Interviewer: The target is an HPt domain-containing protein from unclassified Bdellovibrionales: MNAPIGVDADILDGFRKESTQLLQELSKIVEKIESSHDSFPSGCLTDFSQKIDRIMGTAKTIATMSPEHVGLKRIGDLAAVCKAVGYKAAEKKATNLLPLFAAFWTDAIEVIQNLIDALDDADKTNQIFNSFSSVLQSRLQWLAKKVR

The starting design is a 72-residue minibinder: MDEESEELLEEFKDADEPFRVLGLAIVILLDAEDDEDFAEISIEAKAERLTVYGLSYDEAYEVAERIYEAAQ

Predicted structure:
Amino acid sequence: MNAPIGVDADILDGFRKESTQLLQELSKIVEKIESSHDSFPSGCLTDFSQKIDRIMGTAKTIATMSPEHVGLKRIGDLAAVCKAVGYKAAEKKATNLLPLFAAFWTDAIEVIQNLIDALDDADKTNQIFNSFSSVLQSRLQWLAKKVR
Amino acid sequence: MDEESEELLEEFKDADEPFRVLGLAIVILLDAEDDEDFAEISIEAKAERLTVYGLSYDEAYEVAERIYEAAQ
Repeated sequence: MNAPIGVDADILDGFRKESTQLLQELSKIVEKIESSHDSFPSGCLTDFSQKIDRIMGTAKTIATMSPEHVGLKRIGDLAAVCKAVGYKAAEKKATNLLPLFAAFWTDAIEVIQNLIDALDDADKTNQIFNSFSSVLQSRLQWLAKKVR
Repeated sequence: MDEESEELLEEFKDADEPFRVLGLAIVILLDAEDDEDFAEISIEAKAERLTVYGLSYDEAYEVAERIYEAAQ
């Protein structure tokens, strides 16, 4: 039996503030990954994964309590993809694919920030989500050709 | 598959279709990187292999189709 909890405005405000700060840190980590041409940046990838996991976990937890905020679920879903890419990049030591991953992460960070800013606007949330799905498709195409 | 990979797959199960399918396809392509025949086999054969990741055949077929389309 689920607890009858609505999401209070202070919880959402805390999420916005923490996640905006984490996204700024993530952007700097991606820049370090992009500049790591001589050695594989395992520490940056671990740091990236830990921070994106905090955004994912918090967004999904709040979304469970407030499914009317579709943007929270979408933030959680996109963060999960970013985390999965980071985990696999580190596991495979995929140095050759880091520019693709960095480009994807840069786009995804911008989209997550836009979703955070639009949490109260379902139409805007849907516009942001739909436009990013084509970007994700393009990244998959580039990856599939590089791995071939 | 290790515990983090299983946890990641669980996190995708309810994702909206574009993220779920494309995210899974990216992960699987990275895992198949050193499988020299994976790119060449049919969508059906890809789907059969993908069920070892715990996907239903229908879901595995959807992911395999997206990988095939992406490779053109």

How does it sit?

Designer: Its first helix lies against target Ala84 and Tyr87, and the following loop meets target Lys73, Arg74 and Asp77. Its second helix covers a hydrophobic stretch including target Leu78, Leu136 and Leu140, ending by Lys88. All structures and outcomes here come from computation, not measurement.

Interviewer: What does A15M do? In that binder loop, Ala15 touches target Asp77.

Designer: It is predicted to be beneficial, and the variant becomes the incumbent. Met15 keeps Asp77 and reaches target Val81, although binder Phe12 loses target Ala80. The longer nonpolar side chain probably covers surface that alanine cannot reach.

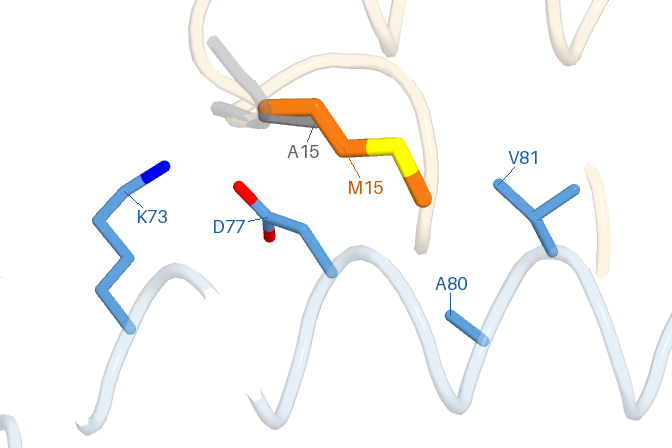
A15M beside target Lys73, Asp77, Ala80 and Val81, with the old side chain gray, the new one orange and target residues blue. Each close-up shows one of several predicted models, with close polar atoms joined by dashes; a bond that most other predictions lack is treated as absent in the text.

Interviewer: And A70L, in the fifth helix, where alanine rests against target Leu140 and Gln141?

Designer: The prediction is strongly deleterious. No reliable pose emerges, so I can only infer that leucine fits poorly there.

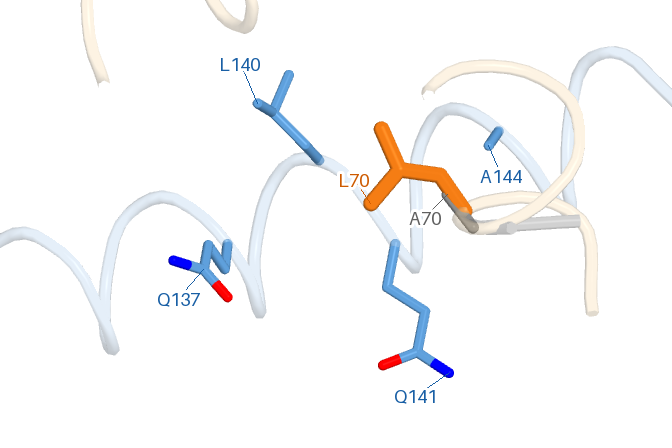
A70L with target Gln137, Leu140, Gln141 and Ala144.

Interviewer: Binder Asp16 forms salt bridges with target Lys73 and Arg74, and a backbone hydrogen bond with Asp77. What about D16Y?

Designer: That is predicted to be highly deleterious, leaving the binder's placement uncertain. Tyrosine removes the charge that pairs with two basic neighbours, which is the likely cost.

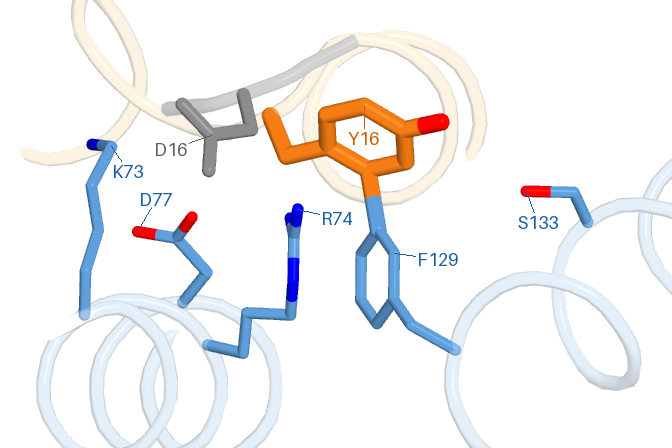
D16Y with target Lys73, Arg74, Asp77 and Phe129.

Interviewer: M15N replaces the methionine touching target Asp77 and Val81. How does it fare?

Designer: It comes out as strongly deleterious, with no dependable model of the complex. Shorter, polar asparagine presumably cannot replace the hydrophobic contact with Val81.

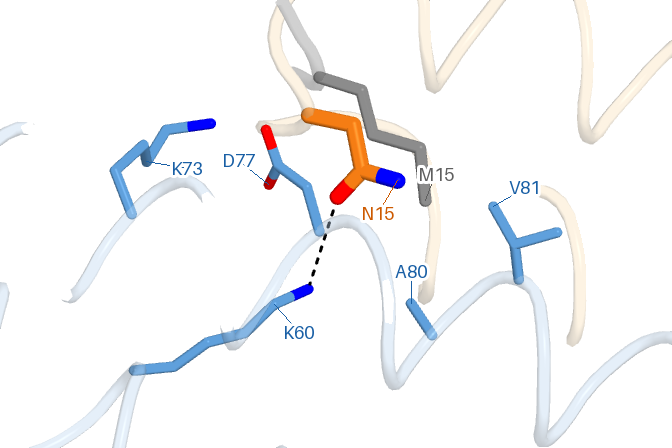
M15N with target Asp77, Ala80 and Val81.

Interviewer: In the binder's second helix, Val27 lies against target Ala84 and Lys88. What follows from V27Y?

Designer: A large predicted benefit, so it joins A15M in the incumbent. Tyr27 touches the same two residues. Elsewhere, binder Glu33 gains target Lys92, while some contacts go, including binder Ser5's hydrogen bond to Lys88. The ring may cover the lysine's hydrocarbon stem more fully, but the contacts alone don't explain so large a gain.

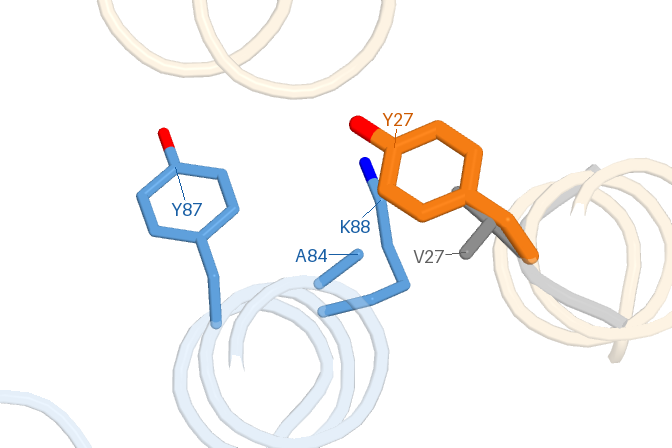
V27Y with target Ala84, Tyr87 and Lys88.

Interviewer: What about E4Q, where the first helix's glutamate leans on target Tyr87?

Designer: It is predicted to be neutral, and the incumbent stays. Glutamine keeps that contact, suggesting the charge matters little.

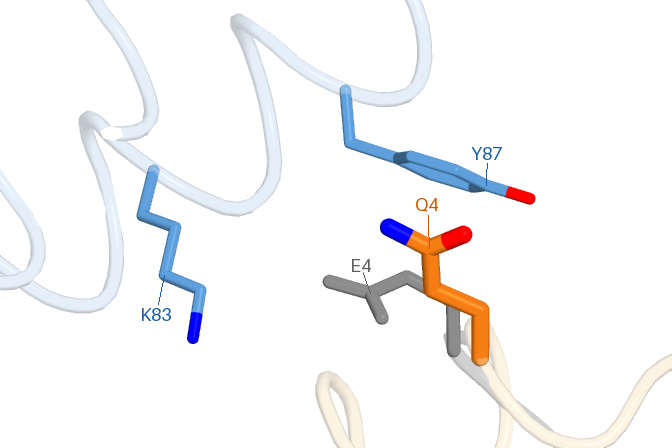
E4Q with target Lys83 and Tyr87.

Interviewer: Binder Asp31 packs against target Lys88 and forms a salt bridge with it, has a backbone hydrogen bond to Lys92, and sits near Glu91. What does D31E do?

Designer: The change is predicted to be strongly deleterious. Glutamate keeps the bridge and hydrogen bond but loses the packing on Lys88. Binder Glu33 also leaves Lys92, while binder Ala39 meets target Arg148. The extra methylene may shift a closely fitted helix end.

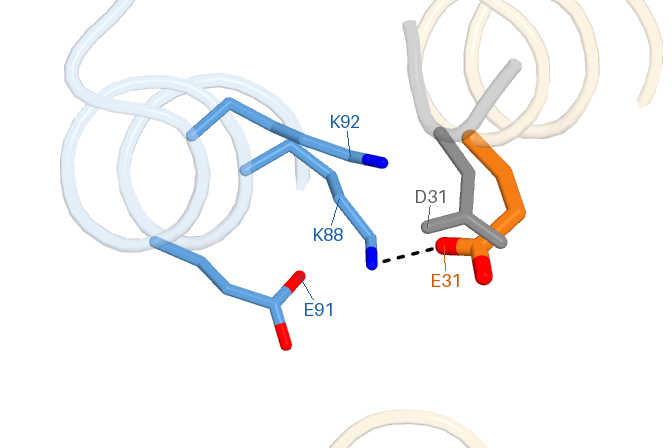
D31E with target Lys88, Glu91 and Lys92.

Interviewer: And A25W, at a second-helix alanine facing target Leu140?

Designer: Markedly deleterious, by prediction. There is no trustworthy pose to inspect, but tryptophan is plausibly too bulky for the space.

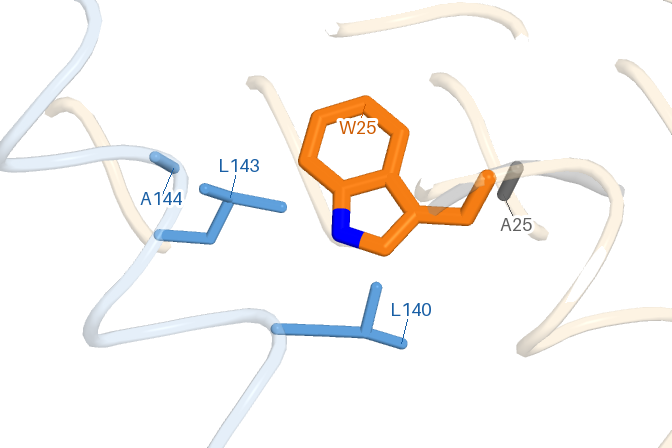
A25W with target Leu140, Leu143 and Ala144.

Interviewer: M15K puts a positive charge where methionine meets target Asp77 and Val81. What happens?

Designer: The predicted effect is strongly deleterious. Lysine forms a salt bridge with Asp77 but loses Val81, and binder Asp14 loses its backbone hydrogen bond to target Lys73. Together with alanine and asparagine, this suggests the position depends on nonpolar contact with Val81.

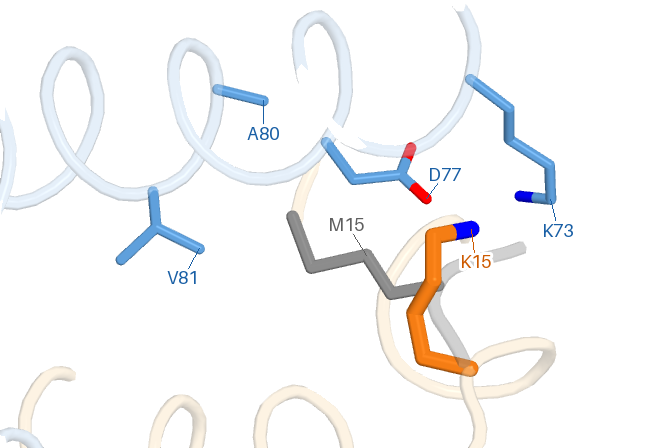
M15K with target Lys73, Asp77, Ala80 and Val81.

Interviewer: After the second helix, binder Glu33 touches target Lys92 and Val147. How about E33A?

Designer: That is predicted to be neutral and isn't kept. Alanine retains Val147 and gives up Lys92, which now forms a salt bridge with binder Asp31, perhaps compensating.

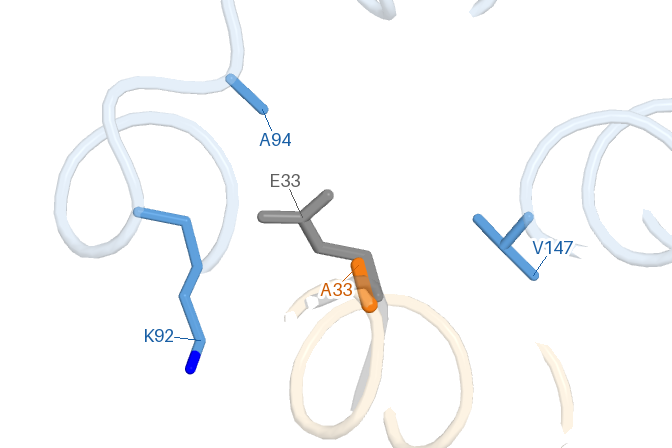
E33A with target Lys92, Ala94 and Val147.

Interviewer: In the binder's first helix, Leu8 sits against target Lys83, Ala84 and Tyr87. What does L8W bring?

Designer: A strongly deleterious prediction. Tryptophan keeps Lys83 and Ala84 but trades Tyr87 for target Ala80, and binder Asp16 loses its bridge to target Arg74. Accommodating the large ring may displace the nearby loop.

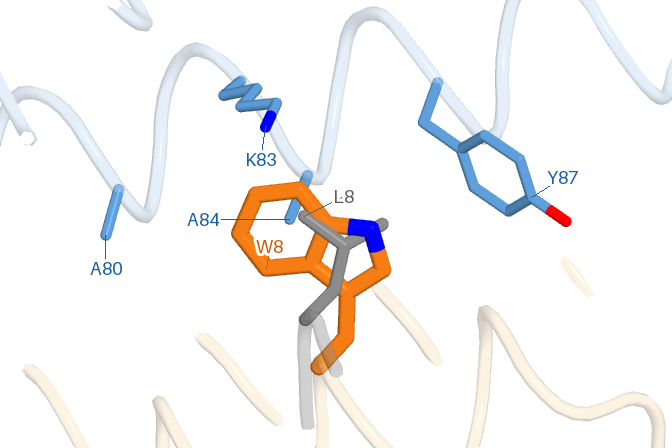
L8W with target Ala80, Lys83, Ala84 and Tyr87.

Interviewer: What of A70F, back at the alanine beside target Leu140 and Gln141?

Designer: It is predicted to be deleterious. Phenylalanine keeps both and adds target Gln137, while binder Glu33 loses target Lys92. The site seems to prefer a small residue, though size doesn't explain why leucine fares worse.

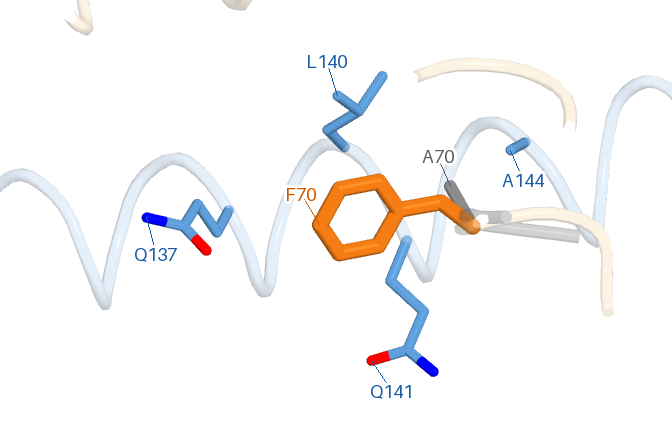
A70F with target Gln137, Leu140, Gln141 and Ala144.

Interviewer: Phe19 starts the binder's second helix, contacting target Leu78, Phe129, Phe132 and Leu136. How does F19L compare?

Designer: It is predicted to be beneficial, and the incumbent now carries A15M+V27Y+F19L. Leucine keeps Leu78 and Phe129, exchanging the others for target Asp77 and Val81. Binder Leu30 also gains target Ala89. A smaller hydrophobic side chain may let the helix settle better.

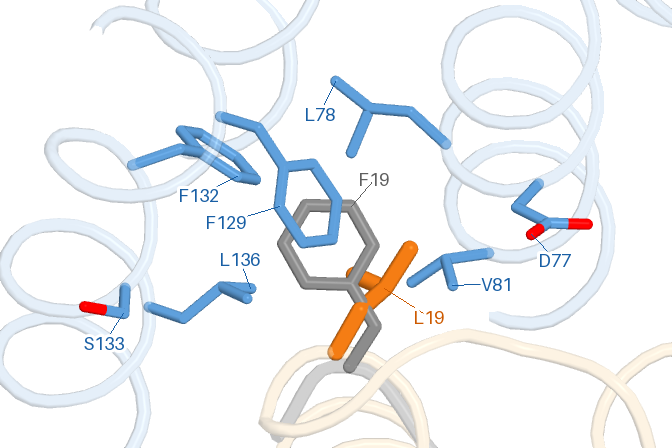
F19L with target Asp77, Leu78, Val81, Phe129, Phe132 and Leu136.

Interviewer: And D31W, replacing the aspartate that engages target Lys88 and Lys92?

Designer: The prediction is severely deleterious. Tryptophan only grazes target Lys88 and Glu91, without the salt bridge or hydrogen bond. Given the glutamate variant, both charge and short reach seem to matter here.

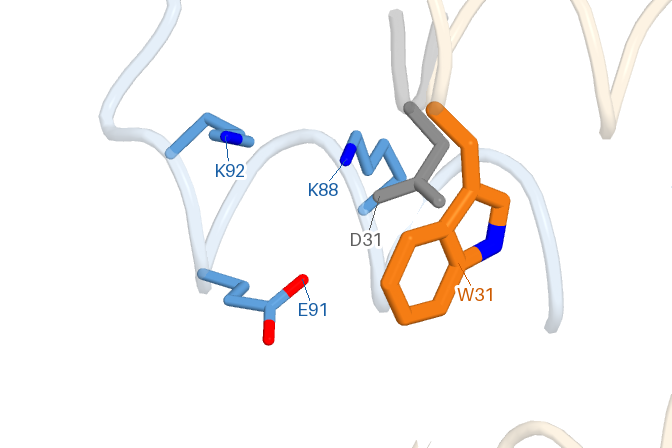
D31W with target Lys88, Glu91 and Lys92.

Interviewer: Binder Ile26, in the second helix, touches target Leu140. What does I26M do?

Designer: It is predicted to be neutral, so isoleucine stays. Methionine keeps Leu140 and adds target Val85, Phe104, Leu136 and Arg139. The contacts don't explain why that wider reach brings no gain.

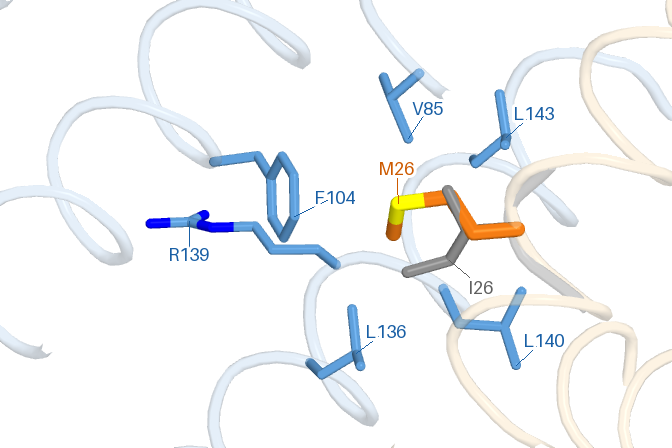
I26M with target Val85, Phe104, Leu136, Arg139 and Leu140.

Interviewer: Near the binder's N-terminus, Asp2 hydrogen-bonds to target Tyr87 and lies close to Glu91. What about D2G?

Designer: That change is predicted to be deleterious. Glycine makes no lasting contact. Binder Glu4 loses Tyr87 and Leu8 loses target Lys83 and Ala84, although binder Glu11 gains a bridge to Lys83. Asp2 may hold the first helix in place despite the like charge nearby.

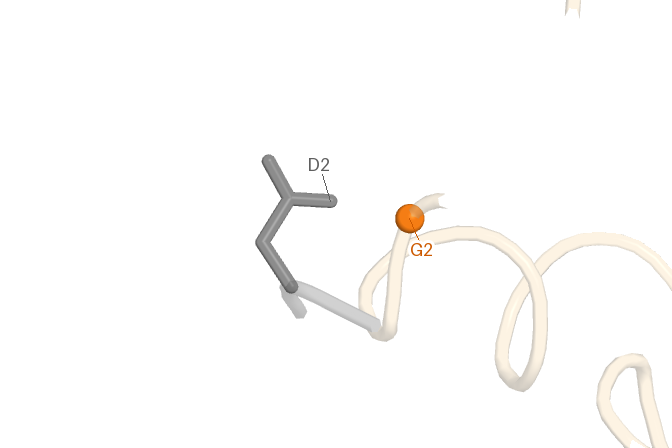
D2G with the old binder laid onto the new pose and no target residue near enough to draw.

Interviewer: And E33Q, where glutamate now touches target Lys92, Leu97 and Val147?

Designer: Neutral in the prediction, leaving the incumbent unchanged. Glutamine keeps Lys92 and Val147 but not Leu97. As with alanine, the charge appears dispensable.

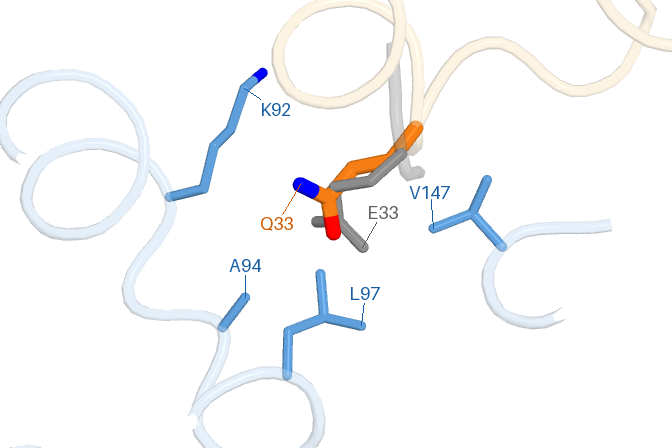
E33Q with target Lys92, Ala94, Leu97 and Val147.

Interviewer: Which design is best overall?

Designer: A15M+V27Y+F19L, which has a confidently modelled interface and is predicted to be far better than the start: MDEESEELLEEFKDMDEPLRVLGLAIYILLDAEDDEDFAEISIEAKAERLTVYGLSYDEAYEVAERIYEAAQ

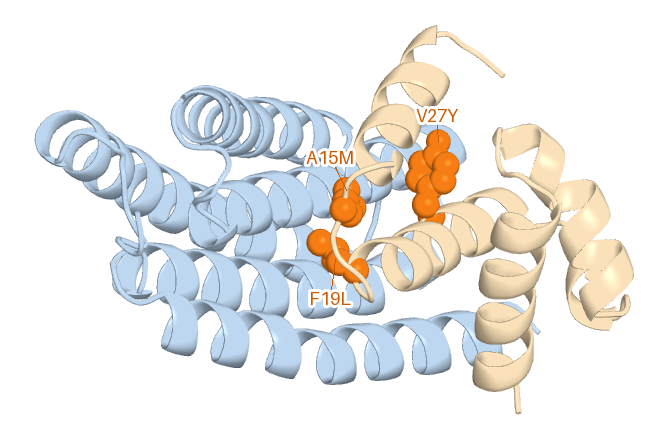
The whole final complex, with the target pale blue, the binder pale orange and side chains that differ from the start as orange spheres.

Interviewer: So what does this target want from a binder?

Designer: The predictions favor well-fitted hydrophobic packing: methionine at binder position 15 reaching target Val81, leucine at 19 against target Leu78 and Phe129, and tyrosine at 27 over target Ala84 and Lys88. Around these, they favor aspartates at 16 for target Lys73 and Arg74, at 31 for target Lys88, and at 2 for target Tyr87. Binder positions 4 and 33 tolerate losing their charge, and 26 accepts isoleucine or methionine.

They disfavor polar or charged replacements at 15, tryptophan in place of Leu8, bulky replacements for Ala25 and Ala70, and even a slightly longer acid at 31. A side chain that touches more of this target does not necessarily improve predicted binding.